# Nanobody mutations against a bacterial DUF4258 domain-containing protein

The target, a bacterial DUF4258 domain-containing protein: MIKPDENLVPDWDEDNISHIAKHGLTPEQVEEVYYSEGPFPILAVKEKKKYIKSAEYRYRLWGTHASGTCIEVIVASYPHYGVWRCVTAFPMSNTTQKAYFKRVRK

The starting nanobody, numbered sequentially: QVQLQESGGGLVQPGGSLRLSCAASGRTSDTKSVSWFRQAPGKEREFVATANLILGRTFYADSVQGRFTVSRDNAKNTVYLQMNSLKPEDTAVYYCAIRLRGDGPPESDYWGQGTQVTVSS

Predicted structure:
């Protein structure tokens, strides 16, 4: 099971803040998922293609924020530069939530 | 273009304190964050701390949490790293970096030349 690098810090600006706000989410809620602060374990699921820029890779992160809402975060990770970027985040679909709990309650 | 100059490094005993400065000049209006990194000889550069100017929040590596503090003086366009309770493992060249607004990769960040911090008894 892949785990996000807890030593990376989030890269927030007006673009990704406003994007997740369309889904009712705040930077703090996304961070609570990334750093595993919710009541259920996080899962790093399915990576997107590695970009030719050497420091970036992407993955889907499933988890819960501190109040327990299940969200999916698309993470662009730049470990060489010490940061991760929330590309987007949104509440899990019913199907995704079912798959998530099937895996974390094992 | 942005120019960064670190200062305030030096030799200090374990348990001591130093304050590093990162003075920025040039086109700084698009800055979203200012970060501190460090690199010890033979090691990879590692993240130390960041100030996100969009959210007004600070973030720290676990190894320095509670000992280091980032602050900013907007009037002087200067960011500080207050380092307390210094340990020999904090010995490194410290760099500041500025990341500009946008979705671009961190490779577009501006970096200073570095300032040496040595913690030795």
């Amino acid at each position: 099971m892949i785990k996000p690098d807890e030593n990376l810090v989030p890269d927030w600006d007006e673009d990704n803040i406003s994007h997740i706000a369309k889904h009712g989410l705040t930077p703090e809620q996304v961070e609570e998922v990334y750093y595993s602060e919710g009541p259920f374990p996080i899962l790093a699921v399915k990576e997107k293609k590695k970009y030719i820029k050497s420091a970036e890779y992407r993955y889907r992160l499933w988890g819960t924020h501190a109040s327990g809402t299940c969200i999916e975060v698309i993470v662009a990770s730049y470990p060489h530069y010490g940061v991760w970027r929330c590309v987007t985040a949104f509440p899990m679909s019913n199907t995704t939530q079912k798959a998530y709990f099937k895996r974390v309650r094992k | 273009q942005v120019q960064l100059q670190e200062s305030g490094g030096g030799l200090v005993q374990p348990g001591g304190s130093l304050r590093l400065s990162c003075a920025a000049s040039g086109r700084t209006s698009d800055t979203k964050s200012v970060s501190w990194f460090r690199q010890a000889p033979g090691k990879e550069r590692e993240f130390v701390a960041t100030a996100n100017l969009i959210l007004g929040r600070t973030f720290y590596a676990d190894s320095v949490q509670g000992r280091f503090t980032v602050s900013r003086d907007n009037a002087k366009n200067t960011v500080y790293l207050q380092m307390n309770s210094l340990k020999p493992e904090d010995t490194a060249v410290y760099y500041c970096a500025i990341r500009l607004r946008g979705d671009g990769p961190p490779e577009s960040d501006y970096w200073g030349q570095g300032t040496q911090v040595t913690v030795s008894s």

All structures and binding effects here are computed estimates, untested by experiment.

## 1. R57E, G102N, P105L, P106F

Q: Do these mutations reduce the predicted hold of the starting design, our first template?

A: Yes, the modelled hold is reduced. In CDR2, R57 forms salt bridges with target E28 and E31, whereas E57 puts a like charge beside E31. In CDR3, N102 loses glycine's backbone hydrogen bond to target D13. L105 and F106 add packing around target Y78 and V83, apparently too little to compensate.

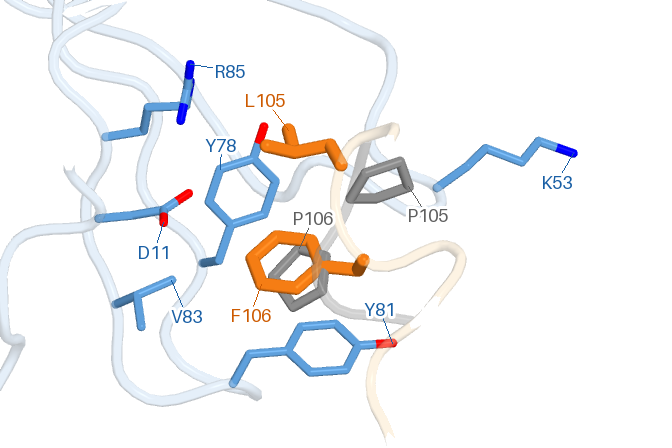
P106F and P105L near target Y78, Y81 and V83, with old side chains gray, new ones orange and target residues blue. Each close-up shows one of several predicted models, with close polar atoms joined by dashes; only those that persist from model to model count as bonds in the text.

## 2. K32I, F59L, P106S, E107N

Q: What is the predicted binding outcome of this mutant?

A: Greatly impaired binding is expected, with no reliable docking. In the template, K32 in CDR1 pairs with target D11 and D13, F59 in CDR2 rests on target V9 and P10, and P106 and E107 meet target Y81. With all three loops changed, no single mutation can be blamed.

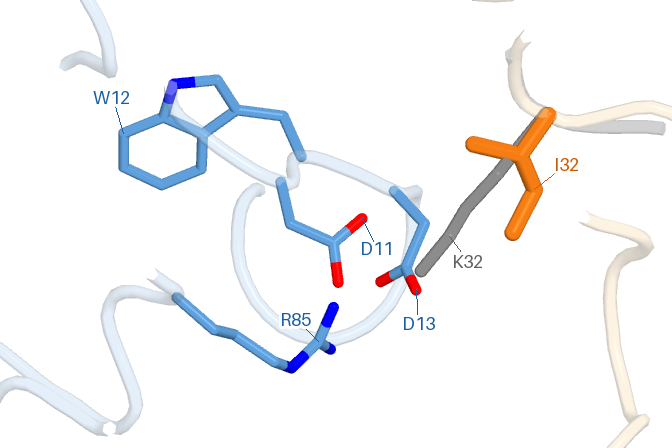
K32I overlaid on the template's pose, near target D11, D13 and R85.

## 3. E107P

Q: Tighter or looser predicted binding after E107P?

A: Neither, really, so the template stays. Proline lies against target Y81 as glutamate does, suggesting that this contact does not need a charge.

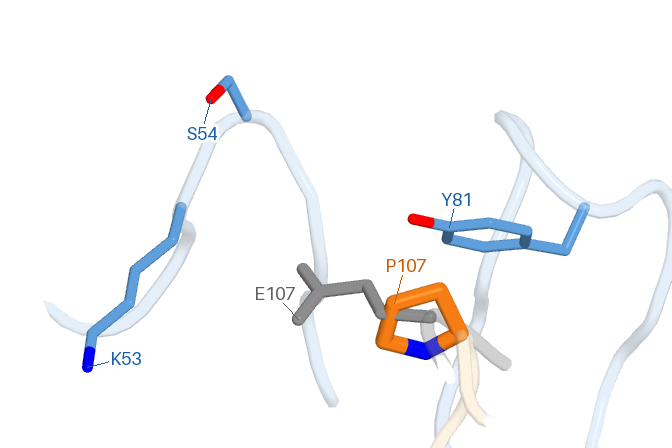
E107P near target K53, S54 and Y81.

## 4. L55V, R99Y, G102A, D103K

Q: Is predicted binding preserved in this mutant?

A: No, it is reduced. L55 in CDR2 covers target W12, I17 and P27, but the shorter valine reaches only W12. In CDR3, Y99 trades a salt bridge with target D11 for packing on Y81, A102 loses the hydrogen bond to target D13, and K103 gives up a salt bridge with target R85. Any of these losses could matter.

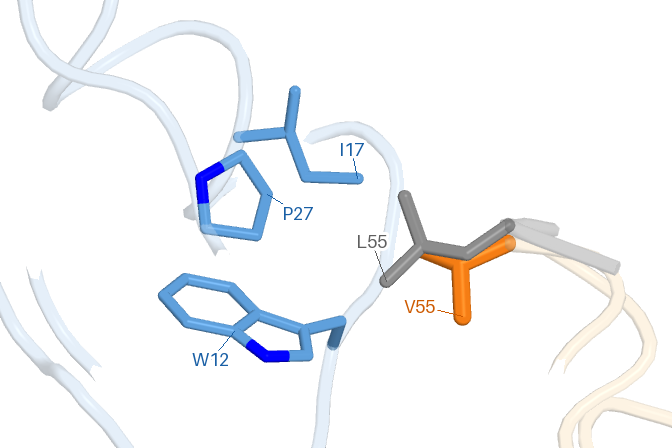
L55V near target W12, I17 and P27.

## 5. N52D, R101K, P106R, D109S

Q: Would these mutations help or hurt the modelled interaction?

A: They help in the model, and this mutant becomes the template. In CDR3, R106 packs against target Y81, as S109 and P105 now do too, while K101 keeps the salt bridge to target E14. That closer fit around the tyrosine may outweigh losses in CDR2, including N52's hydrogen bond to the backbone of target W12.

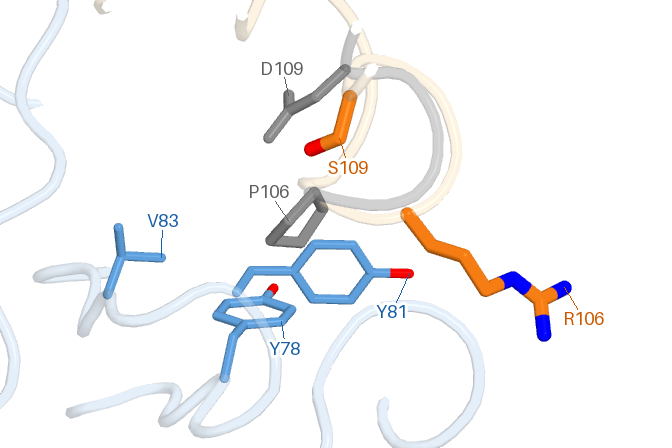
P106R and D109S near target Y78, Y81 and V83.

## 6. I54V, L55K, F59D, K101R

Q: Would this combination tighten or loosen the predicted grip?

A: It is expected to loosen it greatly, and no dependable complex emerges. Binder L55 and F59 cover nonpolar surface at target W12, P27, V9 and P10. Placing charges there is a likelier cause than the conservative I54V and K101R.

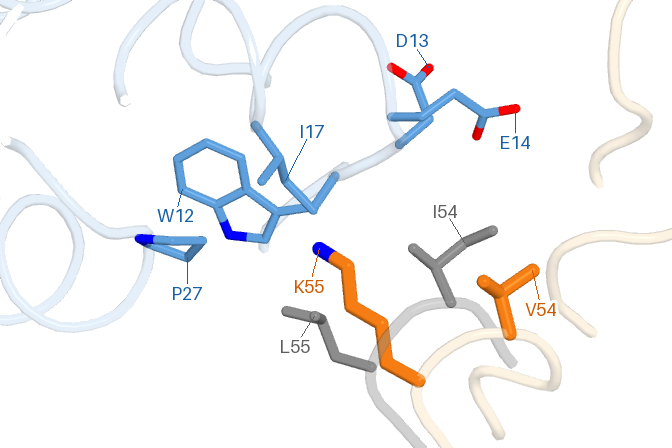
L55K and I54V overlaid on the template's pose, near target W12, I17 and P27.

## 7. R99K

Q: Does R99K reduce how well the nanobody is predicted to hold on?

A: Yes, the computed hold weakens. R99 forms a salt bridge with target D11, while lysine instead meets target V83 and the backbone of Y81. Binder K101 also loses its bridge to target E14. Charge alone seems insufficient, and arginine's reach and broad tip probably matter.

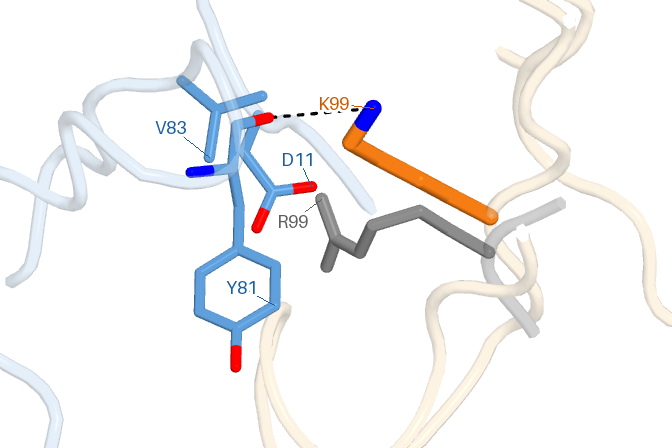
R99K near target D11, Y81 and V83.

## 8. R106P

Q: How would you characterise the modelled outcome of R106P?

A: Predicted binding is impaired. The restored proline touches target Y78, Y81 and V83, but binder P105 and S109 lose contact with Y81. This lone reversal supports a role for R106 in the gain of mutant 5, perhaps by letting its neighbours settle around Y81.

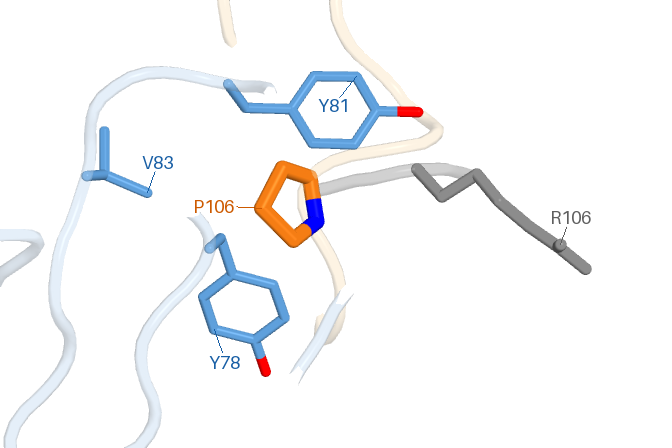
R106P near target Y78, Y81 and V83.

## 9. F59Y

Q: Is binding predicted to be tighter or looser after F59Y?

A: Looser in the model. Tyrosine keeps the packing against target V9 and P10 and adds a hydrogen bond to E31, while binder I54 loses touch with target D13. The contacts do not clearly explain the decline, but an extra hydrogen bond is no guarantee of improvement.

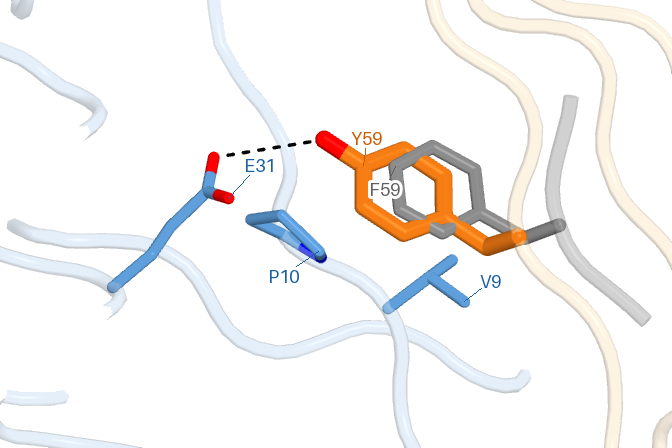
F59Y near target V9, P10 and E31.

## 10. T50P, L55K, F59I, R106N

Q: Does this mutant preserve modelled binding?

A: No, it is reduced, and the nanobody shifts. K55 leaves target W12 and P27 to pair with E31. Binder P50 and I59 meet target N7, N106 stays on target Y81, and K32 loses its bridge to target D13. The new salt bridge apparently cannot make up for the original fit.

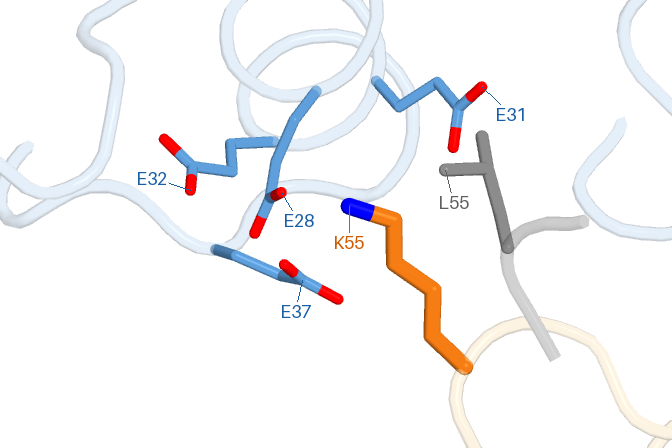
L55K near target E31 and E37, with the old binder overlaid on the new pose.

## 11. L55S

Q: Is L55S expected to help or hurt the interaction?

A: It hurts badly in the model, leaving no credible binding position. Serine is small and polar, a poor substitute for leucine against target W12 and P27. This single mutation suggests that nonpolar bulk here anchors the interface, consistent with the valine and lysine mutants.

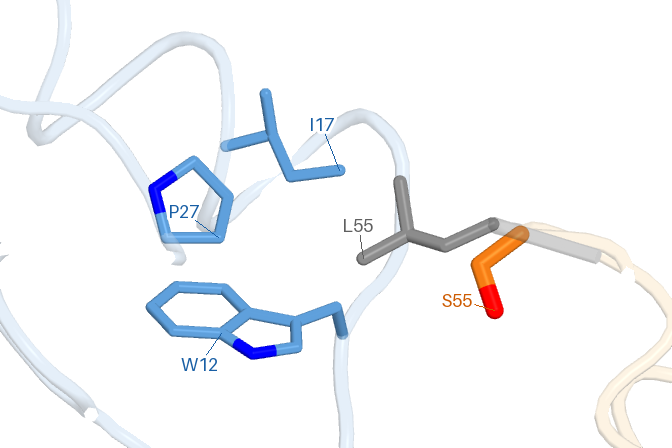
L55S overlaid on the template's pose, near target W12, I17 and P27.

## 12. R57I, F59S, P105M, R106K

Q: Do these mutations tighten or loosen the computed grip?

A: The predicted grip loosens greatly, and placement becomes uncertain. Isoleucine cannot replace R57's salt bridge to target E31, and serine lacks F59's ring for covering target V9 and P10. The CDR3 pair facing target Y81 changes too, so the cause remains unresolved.

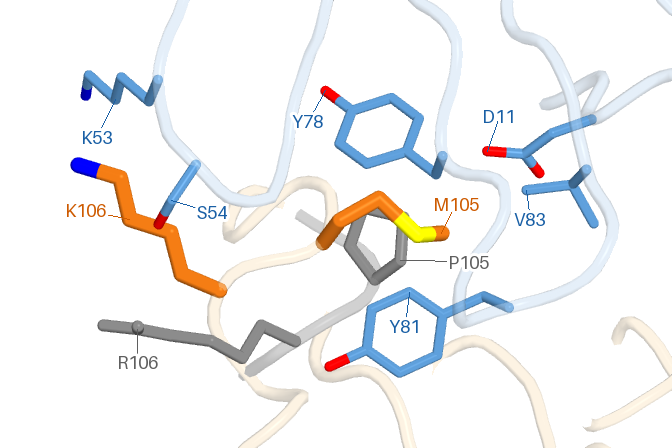
P105M and R106K near target Y78, Y81 and V83.

## 13. K32L, I54L, R57T, S109E

Q: Is the predicted hold reduced in this mutant?

A: Yes, severely, with no trustworthy pose. K32L and R57T remove positive partners for target D11, D13 and E31, I54L reshapes a contact with target W12, and S109E puts an acid by target Y81. A poorer charge match with this acidic surface may contribute.

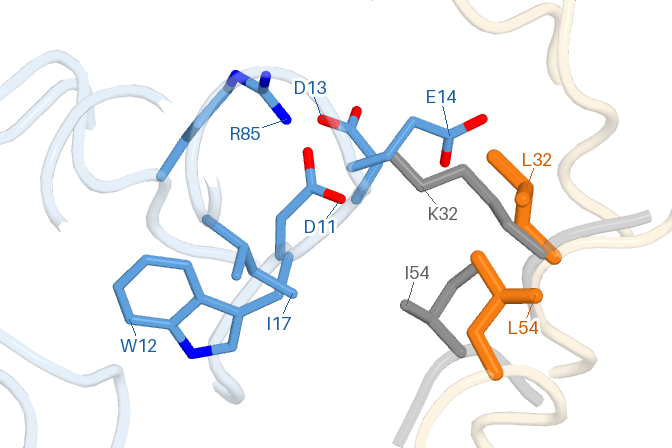
I54L and K32L overlaid on the template's pose, near target D11, W12 and D13.

## 14. K32I, S35M, T50H, K101R

Q: What binding outcome is computed for this combination?

A: Predicted binding improves, making this the template. M35 in CDR1 reaches target V9 and V83, where serine has no lasting contact, and H50 in CDR2 packs against V9, which threonine only grazes. I32 gives up lysine's salt bridges, but binder R99 now pairs with both target D11 and D13, and R101 keeps the bridge to target E14. Better coverage of the valines plausibly helps, though no mutation is isolated.

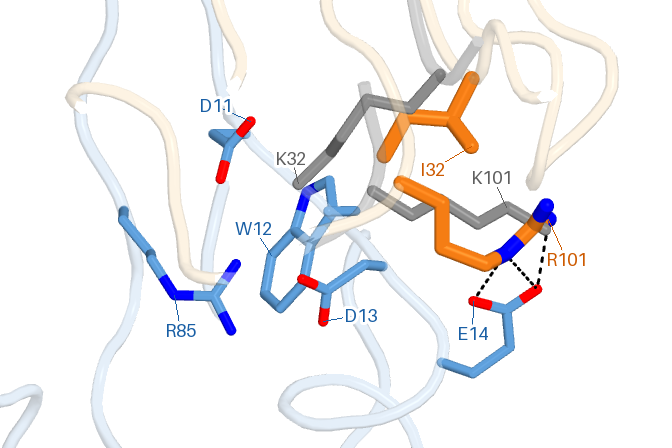
K32I and K101R near target D11, D13 and E14.

## 15. G56D

Q: Tighter or looser modelled binding after G56D?

A: Tighter, by prediction, and the mutation joins the template. Neither glycine nor aspartate at this CDR2 position touches the target consistently, so contacts do not explain the gain. An effect on the loop between binder L55 and R57 is possible.

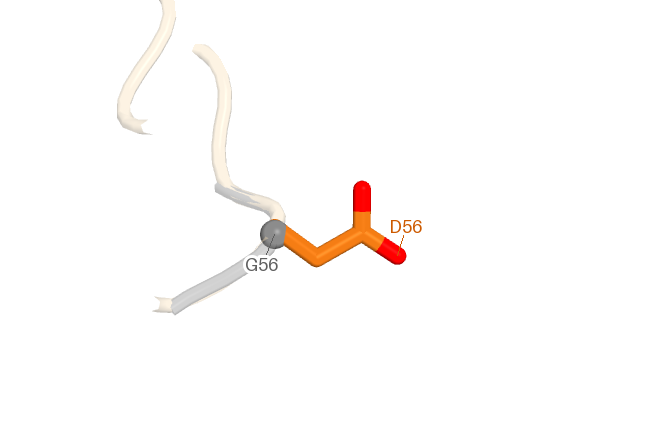
G56D, with no target residue close enough to be drawn.

## 16. H50L, P105I, R106T, S109E

Q: Is binding expected to be preserved with these mutations?

A: No, predicted binding drops sharply, without a convincing complex. In the template, H50 meets target V9, P105 lies against target Y78, V83 and R85, and R106 and S109 both touch target Y81. Reworking that CDR3 cluster may spoil its fit, although H50L could contribute.

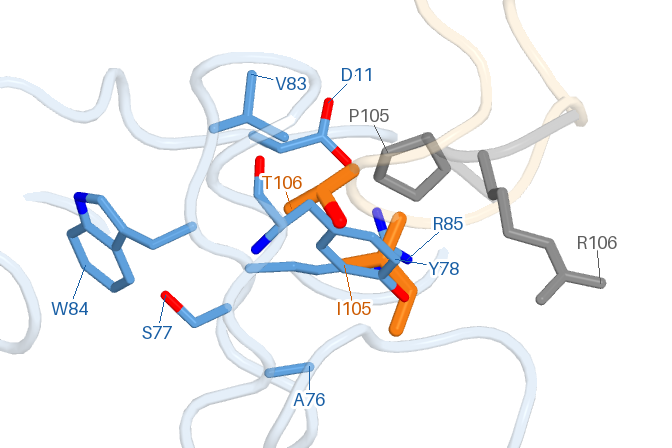
P105I and R106T overlaid on the template's pose, near target Y78, V83 and R85.

## 17. S29D, H50T, R106P, S109D

Q: Would this combination help or hurt predicted binding?

A: It hurts greatly in the model, and no reliable arrangement is found. S29D alters a CDR1 residue with no stable target contact. The others restore starting residues facing target V9 and Y81, probably undoing useful packing. R106P is already unfavorable alone in mutant 8.

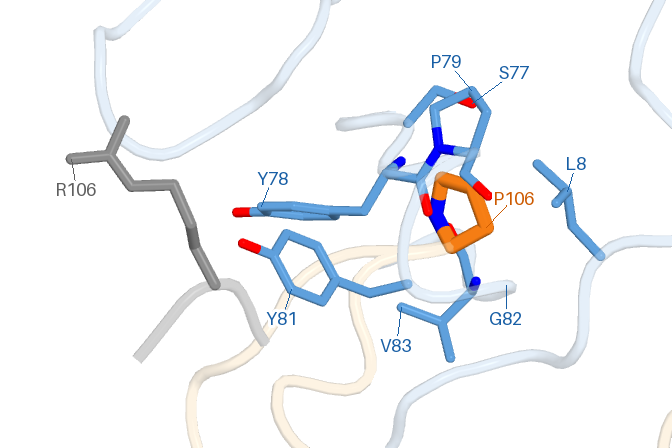
R106P overlaid on the template's pose, near target Y78, Y81 and V83.

## What this target wants

The best design is mutant 15, with a confidently modelled interface and predicted binding far better than the start. It carries K32I, S35M, T50H, N52D, G56D, P106R and D109S: QVQLQESGGGLVQPGGSLRLSCAASGRTSDTISVMWFRQAPGKEREFVAHADLILDRTFYADSVQGRFTVSRDNAKNTVYLQMNSLKPEDTAVYYCAIRLRGDGPRESSYWGQGTQVTVSS

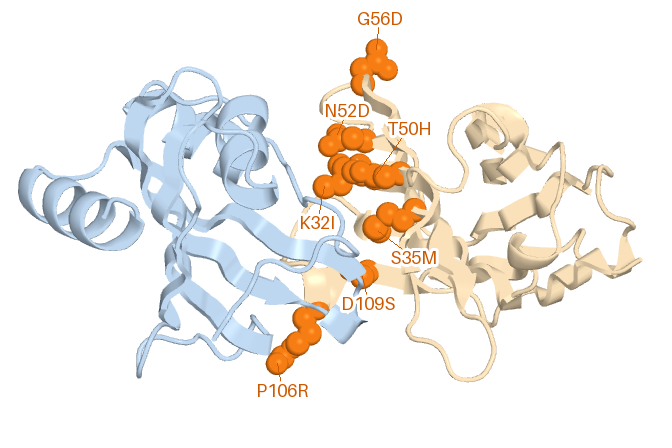
The final complex, with the target pale blue, the binder pale orange and side chains that differ from the start as orange spheres.

The predictions favor covering the target's nonpolar patches. Binder L55 suits target W12, I17 and P27, while M35, H50 and framework F37 and F47 surround target V9. Binder P105 sits by target Y78 and V83, and R106, S109 and framework W111 gather around target Y81.

They also favor arginines facing the target's acids: binder R57 for E28 and E31, R99 for D11 and D13, and R101 for E14, where lysine also forms the bridge. Aspartate is preferred over glycine at binder position 56, for unclear reasons.

Single mutations argue against serine at binder position 55, tyrosine at 59, lysine at 99 and proline at 106. Combined mutations suggest, less firmly, avoiding charged residues at 55 and 59, the loss of R57, and acids at 109.